Side-chain replacements in a minibinder against an anti-sigma factor antagonist

The target is an anti-sigma factor antagonist from Acidobacteriota, possibly one domain of a larger protein. The site is a mostly helical surface with a few adjoining loop residues, and the binder is an 85-residue minibinder that faces it with helices 1 and 3. Nothing here comes from measurement: every structure and every effect is computed.

Target sequence: MLNIQTRQEGNASVVTIQGKVNFEVTAQLRDVIRDTVTSLQPKLLVINLESVSFIDSSGLGLLVAARNSVDKNNGKLHLCALPPQVKKTFDQTNLTNYFSIFATEQDALRGA

Starting binder sequence: MNEREKIIHEILLKQEDPLIEKLFNEVLAAFEAKASEEELEKLKAEIKKALAPFTSTQNLRDHVSEFLQLVEFMVSQFVKKQRAQ

Predicted starting complex, target first:
Amino acid sequence: MLNIQTRQEGNASVVTIQGKVNFEVTAQLRDVIRDTVTSLQPKLLVINLESVSFIDSSGLGLLVAARNSVDKNNGKLHLCALPPQVKKTFDQTNLTNYFSIFATEQDALRGA
Amino acid sequence: MNEREKIIHEILLKQEDPLIEKLFNEVLAAFEAKASEEELEKLKAEIKKALAPFTSTQNLRDHVSEFLQLVEFMVSQFVKKQRAQ
Repeated sequence: MLNIQTRQEGNASVVTIQGKVNFEVTAQLRDVIRDTVTSLQPKLLVINLESVSFIDSSGLGLLVAARNSVDKNNGKLHLCALPPQVKKTFDQTNLTNYFSIFATEQDALRGA
Repeated sequence: MNEREKIIHEILLKQEDPLIEKLFNEVLAAFEAKASEEELEKLKAEIKKALAPFTSTQNLRDHVSEFLQLVEFMVSQFVKKQRAQ
């Protein structure tokens, strides 16, 4: 089962995802991200992937679209805590250098 | 969306998902085969054409749009790597 939590950390919005990110649940995650971006217009959106066990092409596409949406609202998207198998998927699809990726949520919030 | 439309959407999504996975794997295969920029532009056009019928609901349109954004980005990064060689 997918669990999505959102919260505010100072001037940043944090979305924490638990479970598998596949096509069956992508609509739920899309709605959460879209609502966060449009309602809060955060200058920093952090997506914490620590508890993501699997991500497919639908999840990857959603992350690319999320960055584009945040960029259009003059914000930044940071990803953090990629588990090894998610990191491997990013490397295979050449997405690693496209995103600002941090080892920890603390680092992602600092913007370093 | 009413309950009937949700059921129809779920049926259509089950048809779309195998096609998207097939198309995704074709992009990865083209990278492994070191496809030219022209071959990759053709592949992107063929993908857009194959997914054009999946526009009946907003969720299908969003899914297609996100996949096309992914493909566009993946091809762009692959081409940049080739040009840097």

At the start, binder helix 3 lays Leu70 against target Ser57, Leu60, Gly61 and Leu95, Glu66 against target Arg30, and Phe73 against target Tyr98. Helix 1 covers target Phe23, Ser57 and Thr93. Each mutant is made from the best design so far, called the parent sequence, and compared with it. All replacements are in the binder.

With L70E/K81M, predicted affinity decreases sharply. Binder Leu70 normally sits on the uncharged patch around target Leu60 and Gly61, while Lys81, further along helix 3, only grazes target Asn94. The mutant has no reliable modelled placement, so its contacts cannot be read. Burying a carboxylate where a leucine sat is the likelier problem, though the replacements are not tested separately.

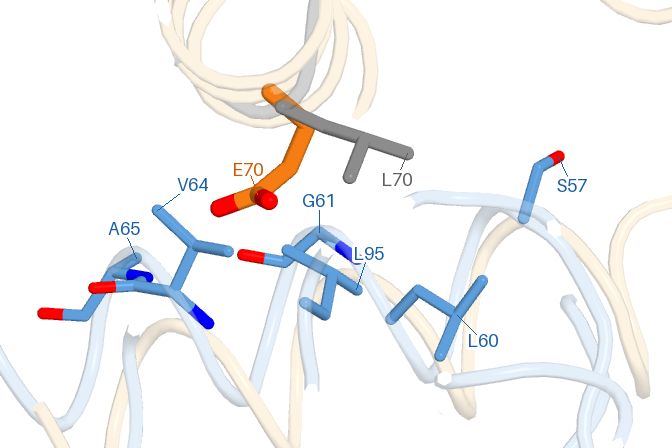
L70E is laid onto the parent's pose near target Ser57, Leu60, Gly61 and Leu95, with the old side chain gray, the new one orange and target residues blue. In every panel, a dashed line is a polar contact in that particular model; a bond that most other predictions lack is treated as absent in the text.

H63Y leaves predicted binding about the same. On binder helix 3, histidine and tyrosine both rest against target Phe23 and Ser58. The hydrogen bond to Ser58 disappears, while binder Gln77 and Phe78 pick up contact with target Asn94. Either that bond is worth little or the gains offset it, and the parent sequence stays.

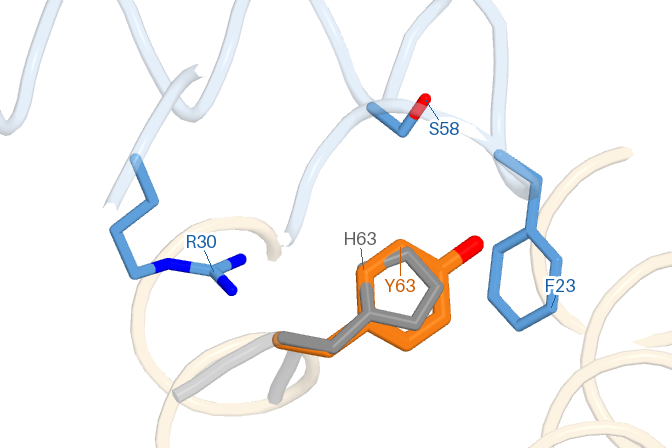
H63Y is shown with target Phe23, Arg30 and Ser58.

F73A makes the modelled interaction much stronger. The phenylalanine on binder helix 3 leans on target Tyr98, whereas alanine touches both Tyr98 and Val64. One turn along, binder Gln77 now settles against target Asn94 and Tyr98. A smaller residue gaining contacts suggests that the rigid ring was holding this end of the helix off the surface. This mutant becomes the parent sequence.

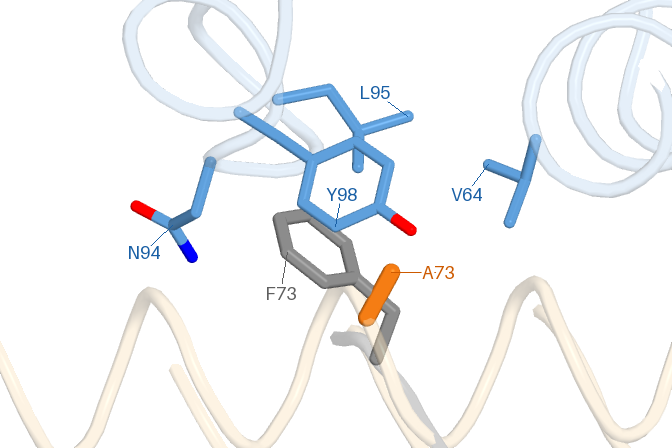
F73A is shown with target Val64, Asn94, Leu95 and Tyr98.

The F31H/L70Y mutant is expected to be a far weaker binder. Phe31 on binder helix 1 only brushes target Thr93 and Asn94, but Leu70 lies directly over target Gly61, where the lack of a side chain lets the helices approach closely. Tyrosine may be too large for that space. No dependable complex emerges to confirm this or to exclude a role for F31H.

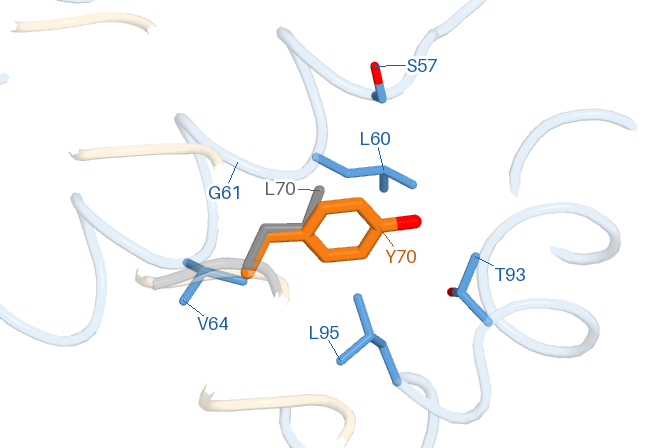
L70Y is shown with target Ser57, Leu60, Gly61, Val64, Thr93 and Leu95.

For D62E/Q77N, the predicted effect is roughly neutral. Asp62 on binder helix 3 already forms a salt bridge with target Arg34, and the longer glutamate bridges to Arg30 as well. Binder Asn77 keeps the glutamine's contacts with target Asn94 and Tyr98, and binder His63 gains a hydrogen bond to target Ser58. The extra bridge may add little because binder Glu66 already pairs with Arg30. Neither replacement is kept.

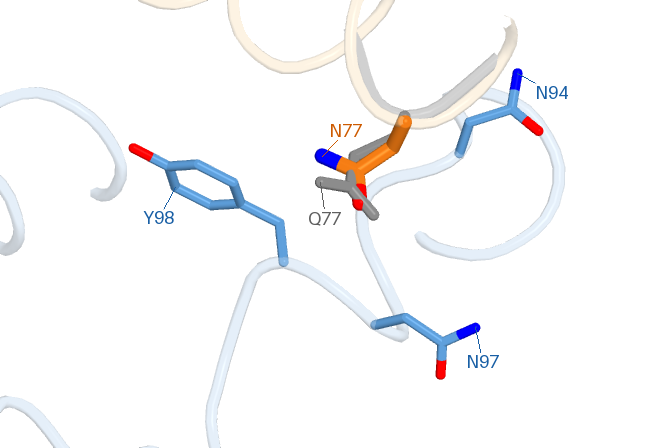
Q77N is shown with target Asn94, Asn97 and Tyr98.

Q58L/A73K greatly reduces predicted binding. Binder position 58 has no lasting contact with the target before or after. Lys73 gives up alanine's seat on target Val64 and Tyr98 and merely skims Asn97, with the binder in a different orientation. A long, charged side chain probably cannot be accommodated on that hydrophobic spot.

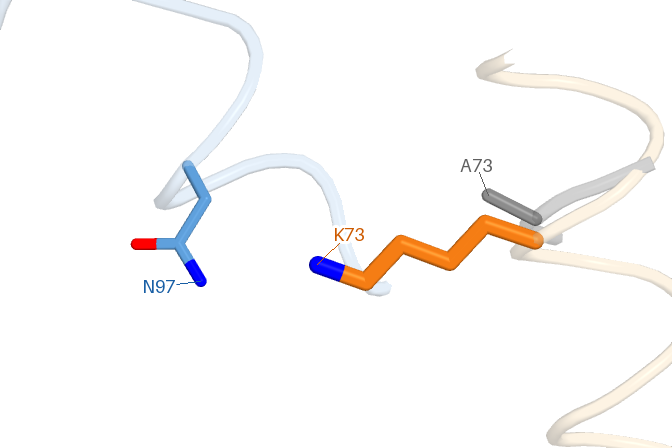
A73K is shown near target Asn97, with the old binder laid onto the new pose.

Predicted affinity is essentially unchanged by L13A. Leucine and alanine at this position on binder helix 1 both contact target Phe23, so the extra carbons appear dispensable here. The parent sequence retains Leu13.

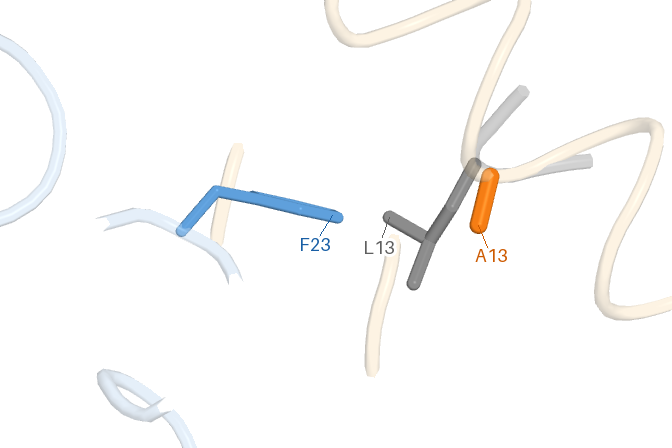
L13A is shown beside target Phe23.

With H63V/L70W, the modelled interaction gets much weaker. The binder docks differently: its residue 63 moves from target Phe23 and Ser58 to Asn68 and Asp71. Binder Trp70 leaves the patch around target Gly61 for Asn94 and Leu95 and hydrogen bonds to the backbone of Thr93. The indole plausibly cannot fit where leucine did, although valine, a poor helix former, may contribute.

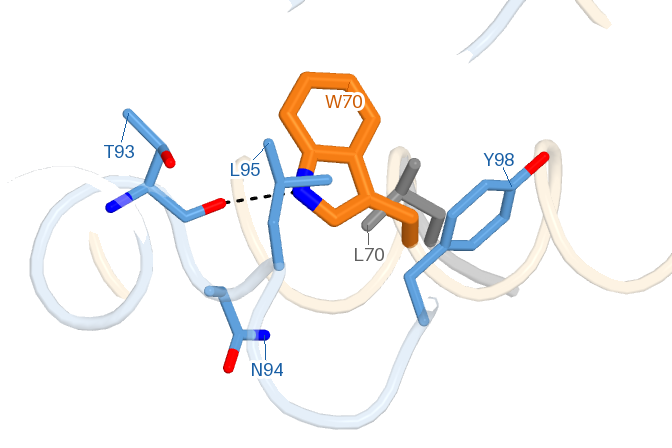
L70W is shown with target Thr93, Asn94, Leu95 and Tyr98, with the old binder laid onto the new pose.

F24N/Q77M has a strongly negative predicted effect. Phe24 on binder helix 1 spans target Ser57 and Thr93, but asparagine hardly reaches Ser57, and nearby binder Leu28 loses Thr93 too. Binder Met77 keeps target Asn94 and Tyr98, adds Asn97 and makes a backbone hydrogen bond to Asn94. Since contacts grow at position 77, the loss of hydrophobic packing from helix 1 is the more likely cause.

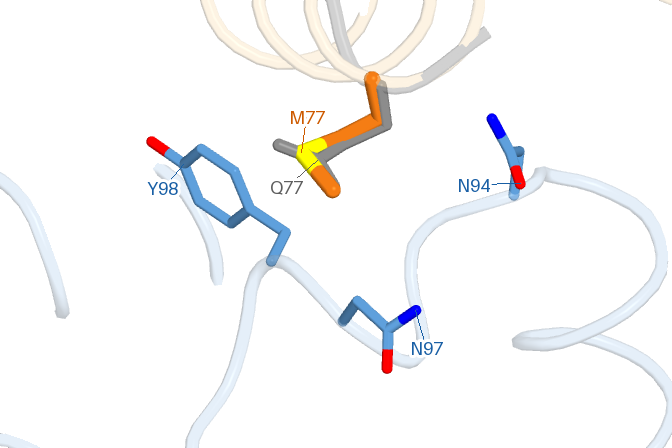
Q77M is shown with target Asn94, Asn97 and Tyr98.

The A73I mutant is expected to bind about as well as the parent sequence. Isoleucine keeps target Tyr98 and trades Val64 for Leu95. Binder Phe67 gains target Ser57, while binder Asn59 loses its hydrogen bond to target Arg30 and binder Gln69 slips off target Ala65. Position 73 evidently tolerates some aliphatic bulk without profiting from it, so alanine stays.

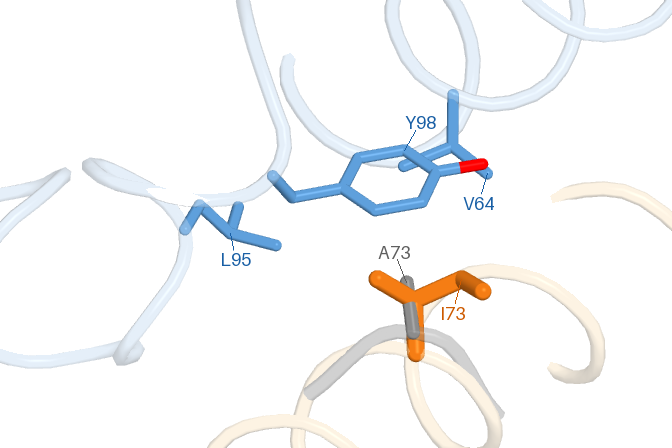
A73I is shown with target Val64, Leu95 and Tyr98.

E16D/L28D brings a large decrease in predicted affinity. On binder helix 1, Glu16 has only a glancing contact with target Phe23, and Leu28 rests on target Thr93. Neither aspartate holds a contact. Binder Gln15 and Ile20 now meet target Phe23 and Ser57 respectively, but binder Phe24 leaves Ser57 and Asn59 loses its bond to target Arg30. Putting a charge in place of Leu28 probably unsettles the helix's hydrophobic face.

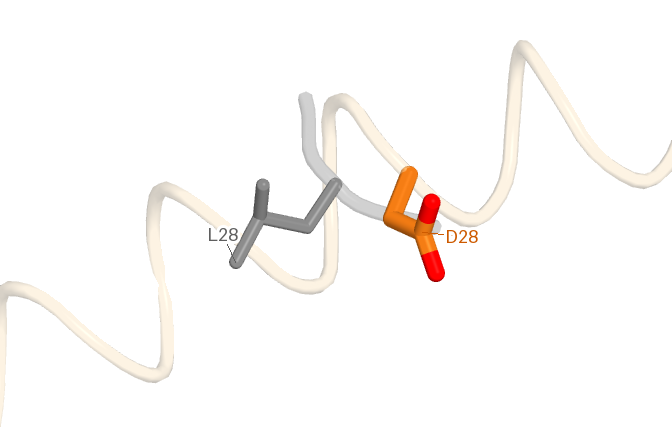
L28D is shown with the old binder laid onto the new pose and no target residue close enough to draw.

Predicted binding is severely reduced by E66R/Q77R. Binder Glu66 lies across target Gly61, Leu62 and Ala65 and forms a salt bridge with Arg30, while binder Gln77 rests on target Asn94 and Tyr98. The mutant cannot be placed with confidence. Repulsion between the new Arg66 and target Arg30 is a reasonable inference, though Arg77 may also cost something.

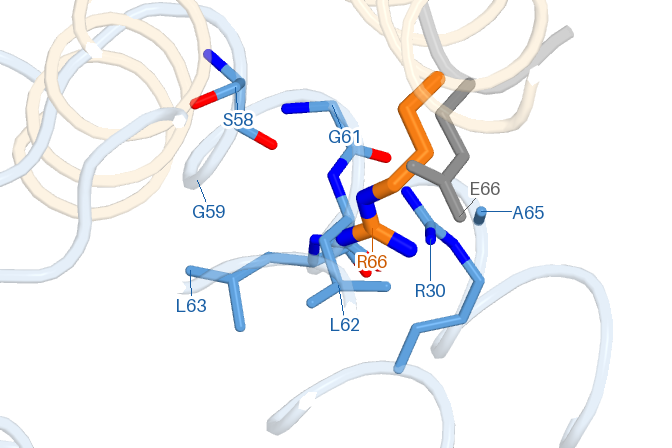
E66R is laid onto the parent's pose near target Arg30, Gly61, Leu62 and Ala65.

With D17K/H63Q, predicted affinity increases. Asp17 on binder helix 1 has no persistent contact in the current parent, whereas lysine lies along target Phe23 and forms a salt bridge with Glu24. Its hydrocarbon stem and charged tip suit an aromatic ring next to an acid. Binder Gln63 keeps target Phe23 but lets go of Ser58. The contacts point toward the lysine, but neither replacement is isolated, and both enter the parent sequence.

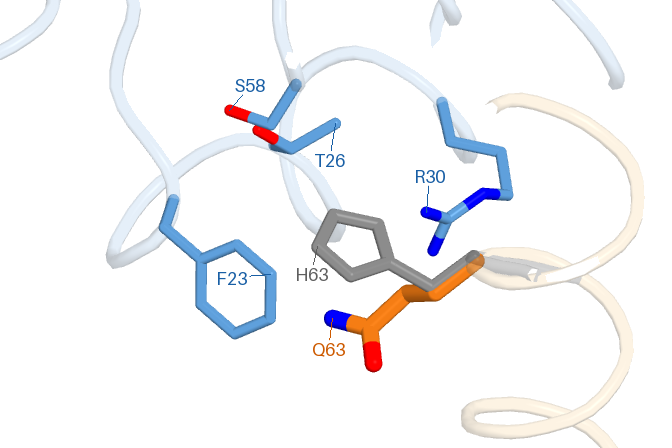
H63Q is shown with target Phe23, Thr26, Arg30 and Ser58.

Q69F/A73L weakens the modelled interaction. Gln69 on binder helix 3 touches target Ala65 and hydrogen bonds to Asn68, whereas phenylalanine meets Val64 and Asn68 and cannot make that bond. Binder Leu73 adds target Leu95, and binder Phe67 reaches target Ser57. However, binder Glu66 loses its packing against target Arg30, as does Gln77 against target Tyr98. The added bulk may change how the helix sits, and the pair is not kept.

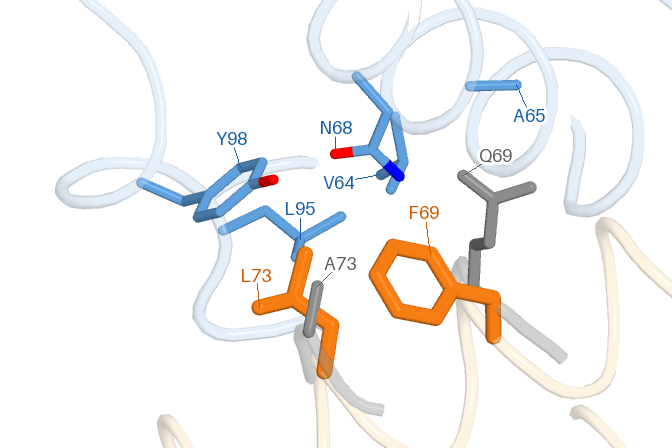
Q69F and A73L are shown with target Val64, Ala65, Asn68, Leu95 and Tyr98.

E66T/Q77E is expected to give a much weaker binder. Binder Thr66 retains none of the glutamate's contacts with target Arg30, Gly61 and Leu62. Binder Glu77 holds target Tyr98 but loses Asn94, and the whole binder shifts. Threonine is short and neutral, so this fits a need for reach and negative charge at position 66, with the caveat that position 77 again changes alongside it.

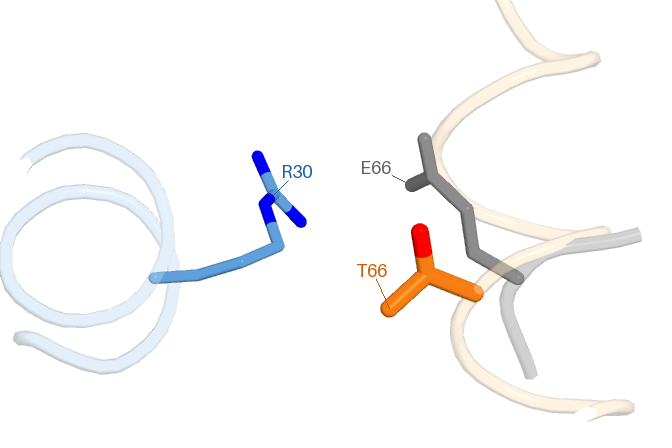
E66T is shown near target Arg30, with the old binder laid onto the new pose.

For E16L/N59E, the predicted effect is positive. Binder Glu16 makes no stable contact in this parent, while leucine gives target Phe23 a hydrophobic partner. On binder helix 3, Glu59 turns asparagine's hydrogen bond with target Arg30 into a salt bridge. Binder Leu13 and Lys17 also gain packing against target Phe23 and Glu24 respectively, and binder Gln63 hydrogen bonds to target Thr26. Either replacement or both could be responsible, and they join the parent sequence together.

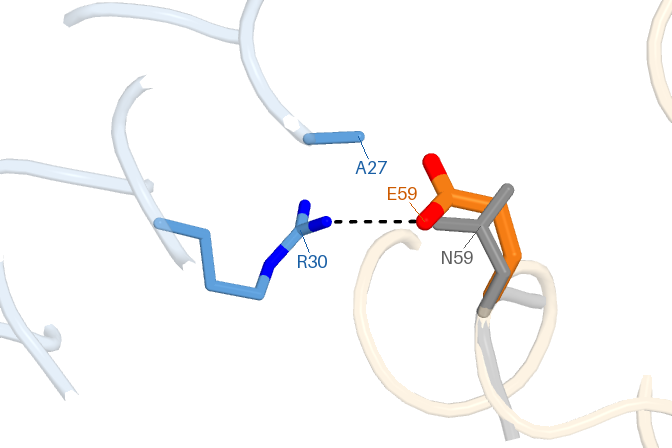
N59E is shown with target Ala27 and Arg30.

Predicted affinity falls steeply with Q63W/A73L. Binder Trp63 covers target Phe23, Thr26 and Ser58 but lacks glutamine's hydrogen bond to Thr26, and binder Leu73 again adds target Leu95. Meanwhile, binder Leu16 and Lys17 lose their packing on target Phe23 and Glu24, and the bridge from binder Glu59 to target Arg30 breaks. Tryptophan may crowd out its neighbours, even though tyrosine is tolerated in the starting design. Leu73, present in both this mutant and Q69F/A73L, may share the blame.

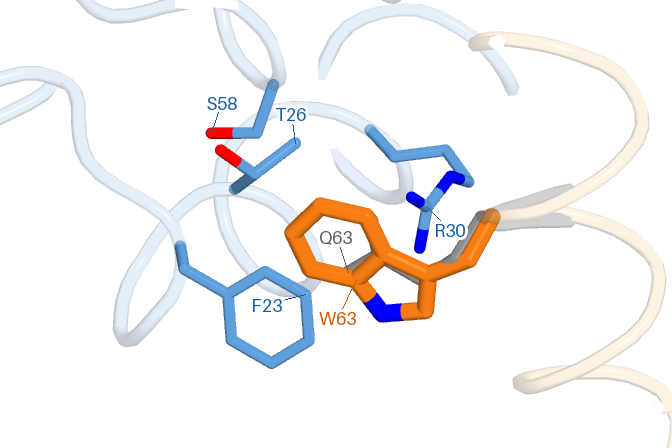
Q63W is shown with target Phe23, Thr26, Arg30 and Ser58.

The best design overall carries E16L/D17K/N59E/H63Q/F73A. Its interface is modelled with confidence, and its predicted binding is greatly improved over the start.

Final binder sequence: MNEREKIIHEILLKQLKPLIEKLFNEVLAAFEAKASEEELEKLKAEIKKALAPFTSTQELRDQVSEFLQLVEAMVSQFVKKQRAQ

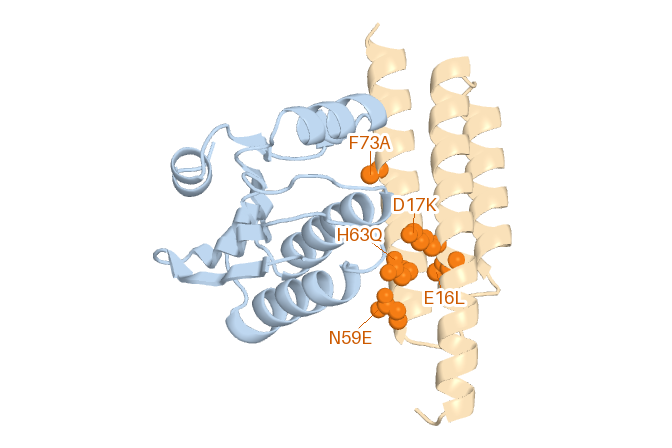
The final complex is shown with the target pale blue, the binder pale orange and the side chains that differ from the start as orange spheres.

For this target, the predictions favor a closely fitting hydrophobic centre. That means binder Leu70 over target Ser57, Leu60 and Gly61, with binder Phe24, Leu28 and Met74 around target Thr93. Binder position 73 does well with alanine against target Val64 and Tyr98, and isoleucine is also tolerated. Beside it, the neutral polar Gln69 and Gln77 suit target Asn68 and Asn94.

Around that centre, they favor matched charges: binder Glu66, Glu59 and Asp62 toward target Arg30 and Arg34, and binder Lys17 toward target Glu24. Target Phe23 is covered by binder Leu13, Leu16, Lys17 and Gln63, although position 13 can be small.

They disfavor charged or aromatic residues at binder position 70, phenylalanine or lysine at 73, short polar residues at 24 and 28, loss of the acid at 66, and tryptophan at 63. Apart from Phe73, those warnings rest on paired replacements and are less certain. Bulk that adds a local contact while displacing its neighbours tends to lower predicted affinity.